# Mutating a minibinder against a Band 7 domain-containing protein

The target was a Band 7 domain-containing protein from the FCB group of bacteria, possibly just one domain of the full protein.

Target sequence: MNVYRIQIKFYLESGQDVAPDTWFRVFNTWIPVTTDEVLIDVADYSHVHNGPVTLLVGHEANYSIDRTDGKTGLLYDRKEPSEGSFADRLESAFVSALRACRKLEQDSILAGSAKFRTDEVLIALNDRLLAPNSEETHAAVQADLNRVLEKLYSGSDIAIRRDPDPKQRYTLNVDSGSRERVADLMRHLIGKC

Starting minibinder, 63 residues: MKTEDEKKVELIEEDMEAQGYDPDKYKVDFEAFSGLTPAEKEFAIMAASQNGIGDIEPVIKKV

In silico complex, binder last:
Amino acid sequence: MNVYRIQIKFYLESGQDVAPDTWFRVFNTWIPVTTDEVLIDVADYSHVHNGPVTLLVGHEANYSIDRTDGKTGLLYDRKEPSEGSFADRLESAFVSALRACRKLEQDSILAGSAKFRTDEVLIALNDRLLAPNSEETHAAVQADLNRVLEKLYSGSDIAIRRDPDPKQRYTLNVDSGSRERVADLMRHLIGKC
Amino acid sequence: MKTEDEKKVELIEEDMEAQGYDPDKYKVDFEAFSGLTPAEKEFAIMAASQNGIGDIEPVIKKV
Repeated sequence: MNVYRIQIKFYLESGQDVAPDTWFRVFNTWIPVTTDEVLIDVADYSHVHNGPVTLLVGHEANYSIDRTDGKTGLLYDRKEPSEGSFADRLESAFVSALRACRKLEQDSILAGSAKFRTDEVLIALNDRLLAPNSEETHAAVQADLNRVLEKLYSGSDIAIRRDPDPKQRYTLNVDSGSRERVADLMRHLIGKC
Repeated sequence: MKTEDEKKVELIEEDMEAQGYDPDKYKVDFEAFSGLTPAEKEFAIMAASQNGIGDIEPVIKKV
């Protein structure tokens, strides 16, 4: 599967309602100090379909505070090709998403007001031509998907639900029941290369 | 070949068609899109991908 437009969303714990201005300030602090990717700009959108949205634009990927379906979280959105198999790209997307979540959890401006759940994650493939929301797409990625998720959750039982709407992007909701921290999930991927 | 803006417009138009917009009646207004800032262009791509075509109506034209 030659798909590189991968989205990963981790959700904030309930009851945490950080103002969009605070997300905007935090993301702006990342631009001058980040050395492992190019970050370009931050924008706020208050009155939009999935809003409010705070968008951090990078050269190879975007990060956003996304509120789709009333479920606020950190959405990582890969928009440039990367090397490797689909599994390598998926793992890299997870590492980037988890790193961003960890940075938000540790941020001094947020002061512990952002904590991410690890029991559920959303995966989407943002390429309707190469990866339509179909059984064929699911069959094509299933082996790589399972390999990455087994590594991420240390072989724990997981439930994967594909969005049934053929008009949606190929979208998976993964329920792991994990009670680990995002830092622990990230160590499962990085420490086991 | 295709410019970066042309590629981005194609992505948006593919999402519009998948979401029920008739490609013979609705298109991205290329001049309006090209005049957006880089962040606005990325928002448009994201909004289209998340069923938010209504948030980018200023760059959508009826043909």

The site combined a face of β-strands, including target residues Asp41, Tyr45, Val57 and Asn62, with loops bearing Val48, His49, Lys79, Asn126 and Arg128. Structures and binding effects alike were computed from modelled interfaces, not measured. Each variant was made from, and compared with, the best design so far, called the template.

## 1. p.Asp55Gln

The p.Asp55Gln variant was predicted to lose affinity. Asp55, in the binder's fourth helix, rested against target Val48 and His49 and hydrogen-bonded to the His49 backbone. Glutamine is longer and uncharged, and the variant could not be placed reliably on the target.

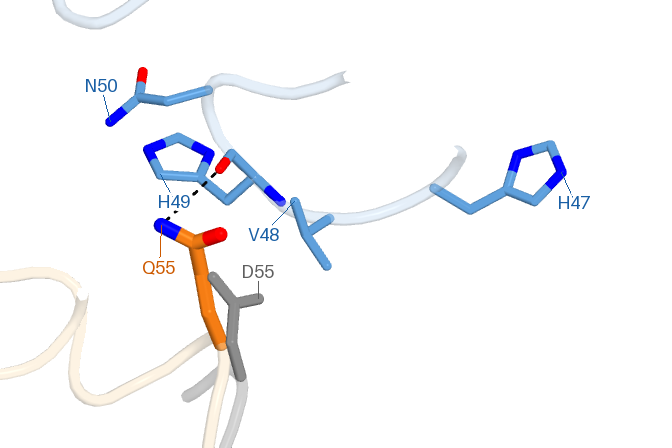
Binder p.Asp55Gln beside target Val48 and His49, with the old side chain gray, the new one orange and target residues blue. Throughout, dashed lines are the polar contacts of just the one model drawn; the description keeps to bonds found in a majority of the models.

## 2. p.Asp55Asn

Binding to the target was predicted to be weaker for p.Asp55Asn than for the template. No dependable pose emerged. Asparagine keeps aspartate's size but drops its charge, which suggests that shape alone was not enough beside the target's His49 loop.

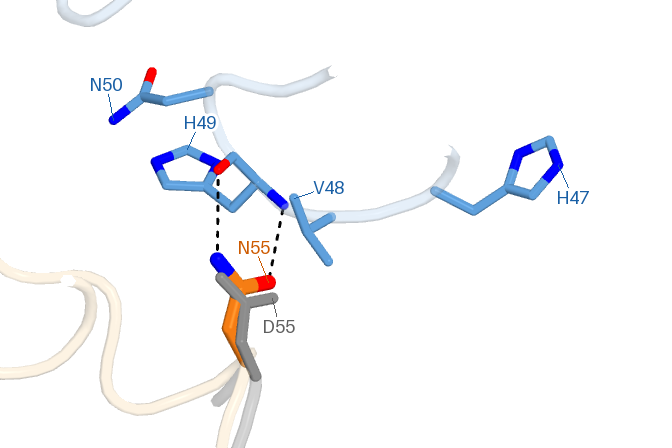
Binder p.Asp55Asn with target residues His47 to Asn50.

## 3. p.Ala18Ile

Applied to the template, p.Ala18Ile disfavored binding in the model. Ala18, in the binder's first helix, lay against target Arg128. Isoleucine's branched bulk may have crowded that spot, though the pose was too uncertain to tell.

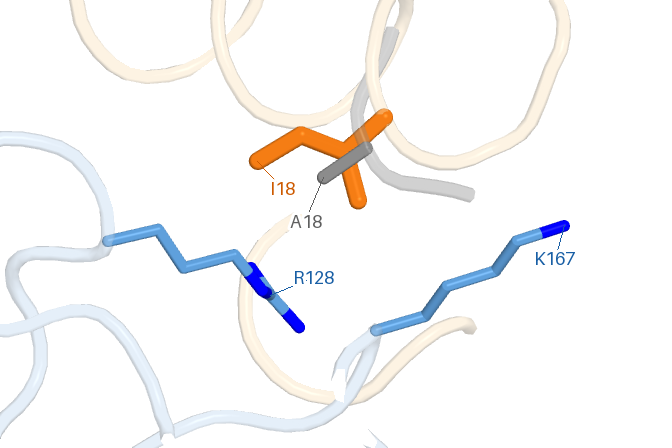
Binder p.Ala18Ile with target Arg128 and Lys167.

## 4. p.Gln50Ile

The p.Gln50Ile variant lost predicted affinity. Gln50, in the binder's third helix, hydrogen-bonded to target Asp66 through its side chain and to Asn50 through its backbone. The variant had no trustworthy pose, possibly because isoleucine's side chain cannot form hydrogen bonds.

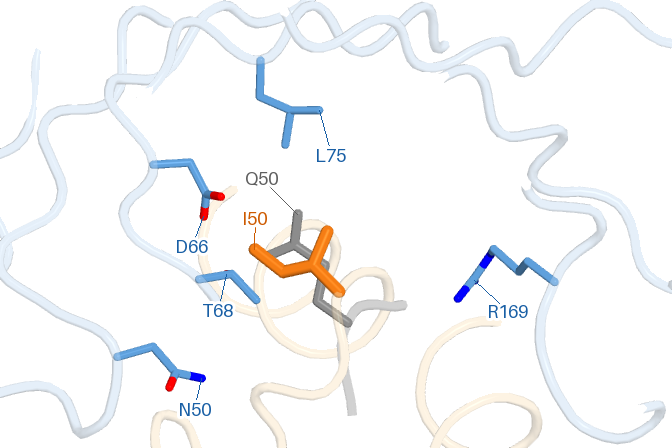
Binder p.Gln50Ile with target Asn50, Asp66 and Leu75.

## 5. p.Asp55Tyr

With p.Asp55Tyr, the binder was expected to bind far less strongly than the template. Its placement was uncertain. Trading a compact carboxylate for an aromatic ring plausibly added crowding to the loss of charge at target Val48 and His49.

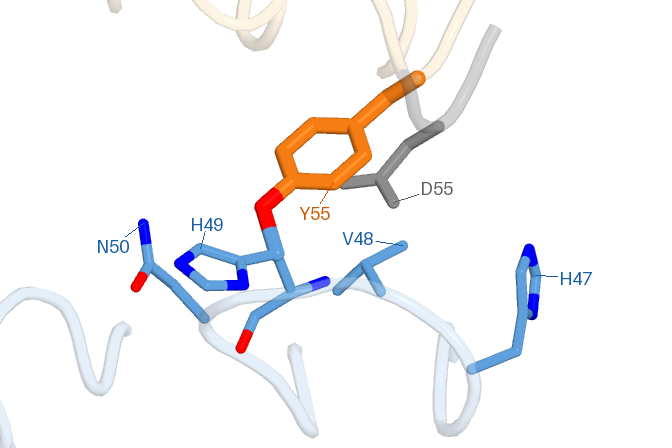
Binder p.Asp55Tyr with target Val48 and His49.

## 6. p.Gln50Phe

Introducing p.Gln50Phe worked against predicted binding, and left the pose unresolved. Like isoleucine, phenylalanine offers no polar group to target Asp66, so this position seemed to prefer hydrogen bonding to hydrophobic bulk.

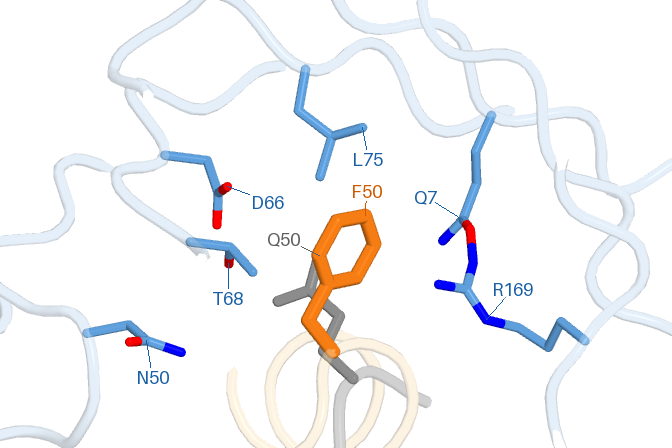
Binder p.Gln50Phe with target Gln7, Asn50 and Asp66.

## 7. p.Leu11Arg

The p.Leu11Arg variant gained predicted affinity and became the template. Leu11, in the binder's first helix, had leaned on target Arg5. Arginine brought a like charge close to Arg5, but also hydrogen-bonded to the backbone of target Asn126. Target Arg128 gained packing from binder Gln19 and a hydrogen bond from the Ser49 backbone. These additions apparently outweighed any repulsion.

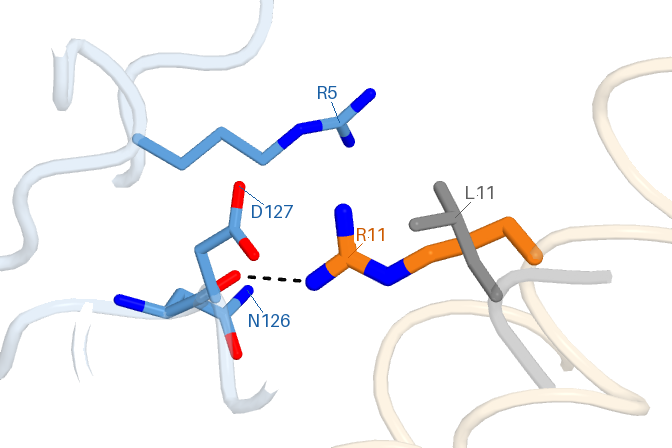
Binder p.Leu11Arg with target Arg5, Asn126 and Asp127.

## 8. p.Glu42Ser

The p.Glu42Ser variant was modelled as binding less strongly than the template. Glu42, in the binder's third helix, packed against target Val57 and Lys79, hydrogen-bonded to Asn62 and formed a salt bridge with Lys79. Short, neutral serine kept only the Val57 contact. Losing the polar links probably cost more than new packing between binder Ala18 and target Arg128 returned.

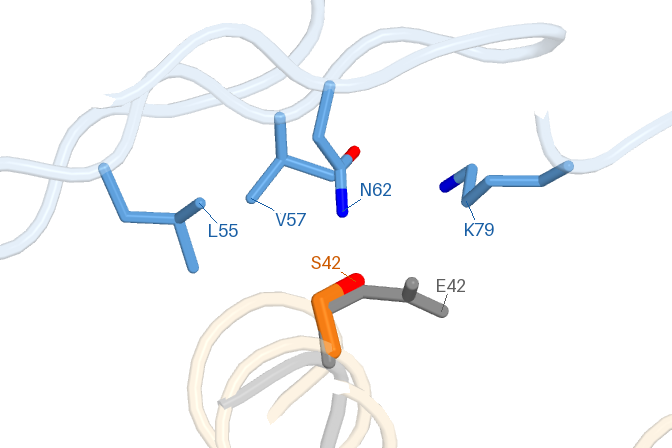
Binder p.Glu42Ser with target Val57, Asn62 and Lys79.

## 9. p.Arg11Asn

Applied to the template, p.Arg11Asn strongly disfavored predicted binding. No reliable pose was found. Asparagine can donate hydrogen bonds, but may be too short to reach the target's Asn126 backbone as arginine did.

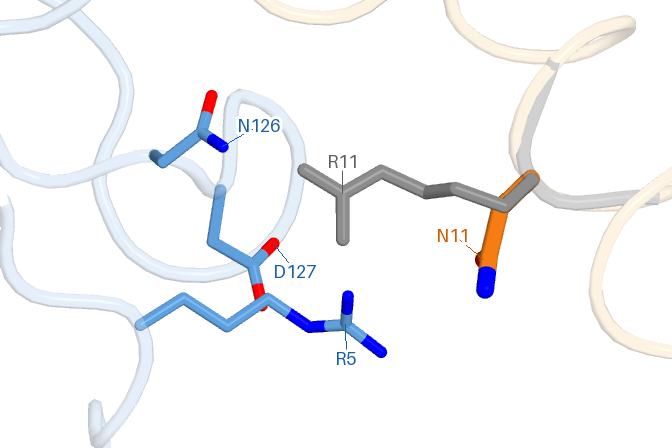
Binder p.Arg11Asn, laid onto the earlier design's pose, with target Arg5 and Asn126.

## 10. p.Glu42Leu

The p.Glu42Leu variant showed a large loss of computed affinity, with no settled binding position. Leucine might suit target Val57, but it cannot replace glutamate's bonds to Asn62 and Lys79, and could leave those polar groups covered without a partner.

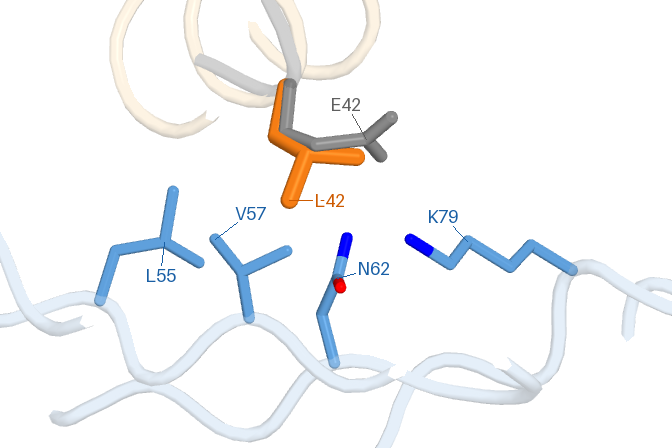
Binder p.Glu42Leu, laid onto the earlier design's pose, with target Val57, Asn62 and Lys79.

## 11. p.Arg11His

For p.Arg11His, predicted binding was about as strong as the template's, and Arg11 stayed. Histidine kept the hydrogen bond to the target's Asn126 backbone and packed against Arg5 without the like-charge pairing. Binder Ala18 gained contact with target Arg128, while binder Asn51 traded target Gln168 for His49 and Asn50. Reaching Asn126 therefore seemed more important than carrying a positive charge.

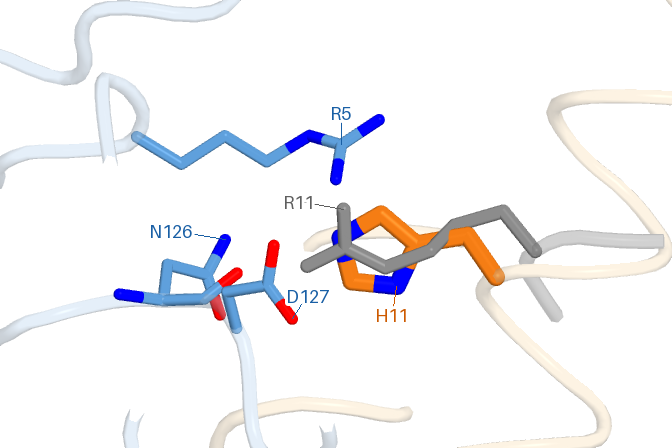
Binder p.Arg11His with target Arg5 and Asn126.

## 12. p.Met46Ala

In the model, p.Met46Ala disfavored binding. Met46, in the binder's third helix, only grazed target Val53 and Ser64, and alanine made no lasting contact. Methionine may have usefully filled space or supported the binder's fold, since such light contacts hardly explain the loss.

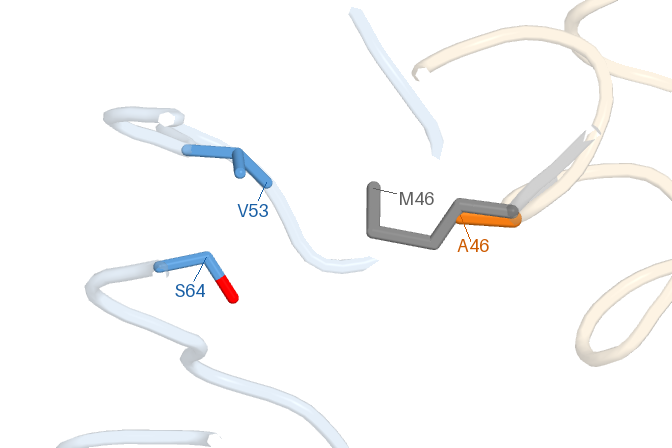
Binder p.Met46Ala with target Val53 and Ser64.

## 13. p.Glu40Tyr

The p.Glu40Tyr variant roughly kept its predicted affinity and was not carried forward. Position 40, in the binder's third helix, hydrogen-bonded to target Tyr45 through its backbone with either residue. Tyrosine added packing against Tyr45, binder Ala18 met target Arg128, and binder Asn51 switched from target Gln168 to Asn50. The extra contacts brought no clear benefit.

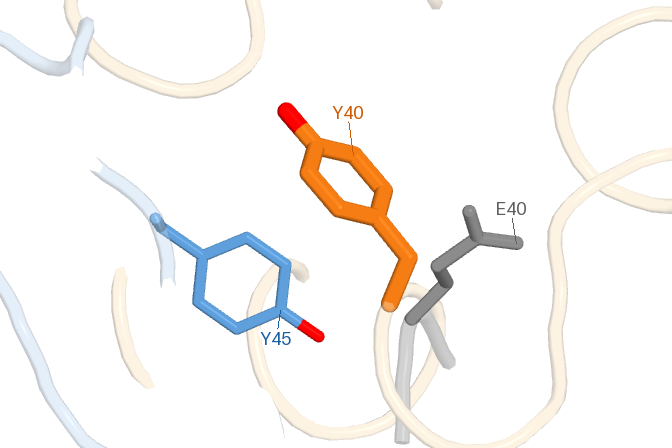
Binder p.Glu40Tyr with target Tyr45.

## 14. p.Ser49Asp

Binding was computed to be weaker for p.Ser49Asp than for the template. Ser49, in the binder's third helix, made a backbone hydrogen bond to target Arg128. Aspartate kept it, added another to Arg169, and both packed against and hydrogen-bonded to Asn126. However, its charge sat near target Asp77, and that repulsion may have outweighed the additions.

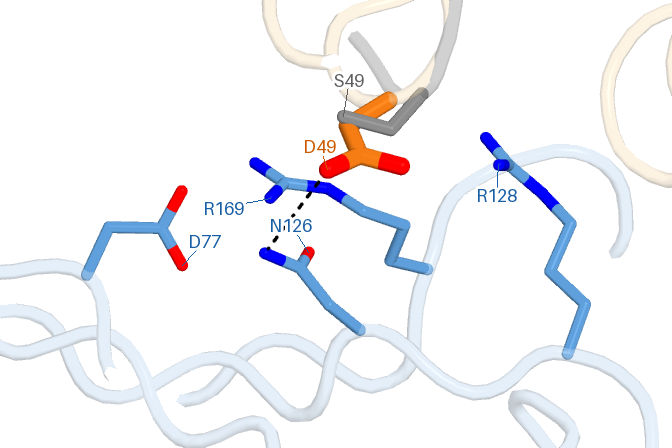
Binder p.Ser49Asp with target Asp77, Asn126, Arg128 and Arg169.

## 15. p.Ala39Thr

Applied to the template, p.Ala39Thr strongly favored predicted binding, and the variant became the new template, retaining Arg11. Ala39, in the binder's third helix, had made a backbone hydrogen bond to target Tyr45. Threonine instead packed against target Asp41 and hydrogen-bonded to it. A hydroxyl is a good partner for a carboxylate, which likely explains the gain.

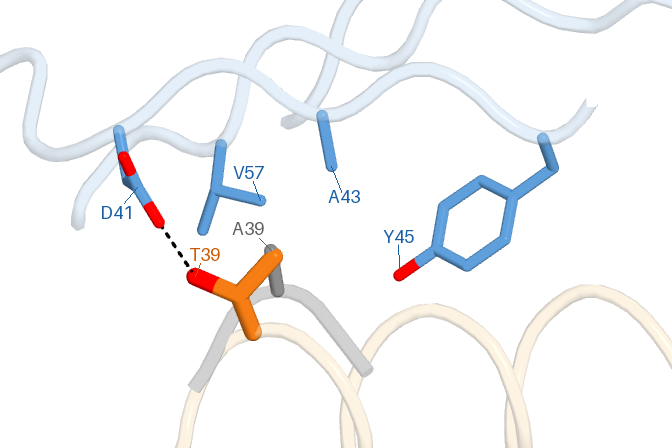
Binder p.Ala39Thr with target Asp41, Ala43, Tyr45 and Val57.

## 16. p.Ala18Val

The p.Ala18Val variant lost modelled affinity. Ala18 had only brushed target Arg128 and Lys167. Valine packed against Arg128, but binder Gln19 lost its own contact there, and binder Gln50 lost a hydrogen bond it had by then formed with target Gln7. As with isoleucine, a branched side chain may have unsettled the surrounding fit.

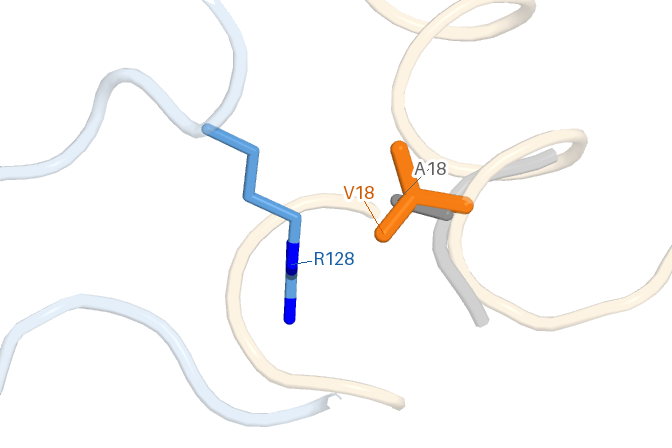
Binder p.Ala18Val with target Arg128.

## 17. p.Glu42Met

With p.Glu42Met, the binder was predicted to bind far less strongly than the template, and could not be positioned with confidence. Methionine has glutamate's reach but lacks its carboxylate. Together with serine and leucine, it pointed to the bonds with target Asn62 and Lys79 as what mattered here.

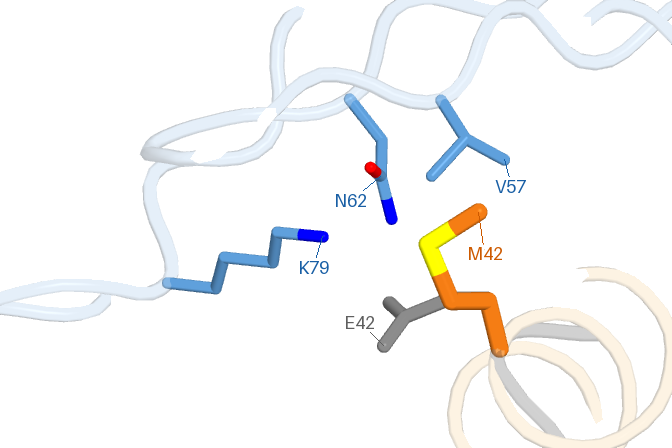
Binder p.Glu42Met, laid onto the earlier design's pose, with target Val57, Asn62 and Lys79.

## 18. p.Asp55Gln

Applied to the template now carrying Arg11 and Thr39, p.Asp55Gln strongly disfavored computed binding. Glutamine kept aspartate's packing against target Val48 and His49 and its hydrogen bond to the His49 backbone, and binder Thr39 gained a backbone bond to target Tyr45. These contacts do not explain the drop. Every substitution tried here removed the negative charge, making that a plausible cause.

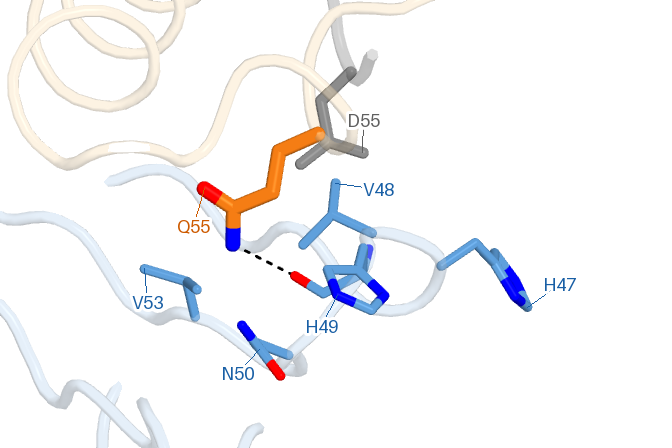
Binder p.Asp55Gln with target His47, Val48, His49, Asn50 and Val53.

## What this target wants from a binder

The best design was p.Leu11Arg+p.Ala39Thr, which had a confidently modelled interface and far better predicted binding than the start.

Final sequence: MKTEDEKKVERIEEDMEAQGYDPDKYKVDFEAFSGLTPTEKEFAIMAASQNGIGDIEPVIKKV

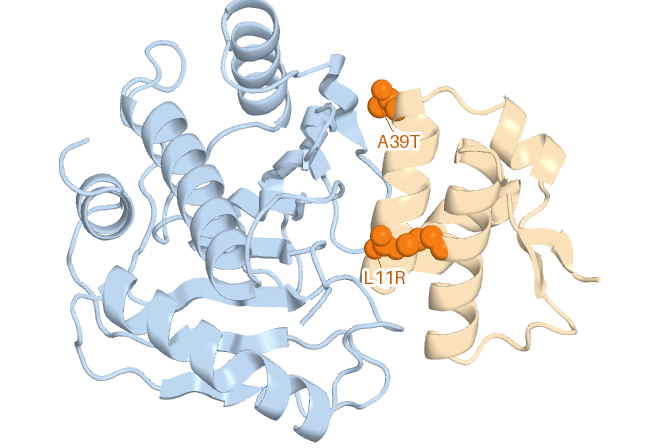
The final complex, with the target pale blue, the binder pale orange and side chains that differ from the start as orange spheres.

The predictions favored well-placed polar side chains. On the binder, that meant threonine at 39 for target Asp41, glutamate at 42 for Asn62 and Lys79, and aspartate at 55 against Val48 and His49. Position 11 did best with arginine or histidine, both of which reached the target's Asn126 backbone. Glutamine was preferred at 50, where it finally bonded to target Gln7, along with alanine at 18, methionine at 46 and serine at 49.

Other binder residues contributed contacts but were never mutated. Asp15 formed a salt bridge with target Arg128, Gln19 packed against that same arginine, Asn51 hydrogen-bonded to Arg128 and Gln168, and Phe43 lay against Tyr45 and Val48.

The predictions disfavored removing the acids at binder positions 42 and 55, or adding one at 49 near target Asp77. They also argued against asparagine at 11, branched residues at 18, trimming 46 to alanine and hydrophobic residues at 50. Extra contacts alone, as with tyrosine at 40, did not guarantee better predicted binding.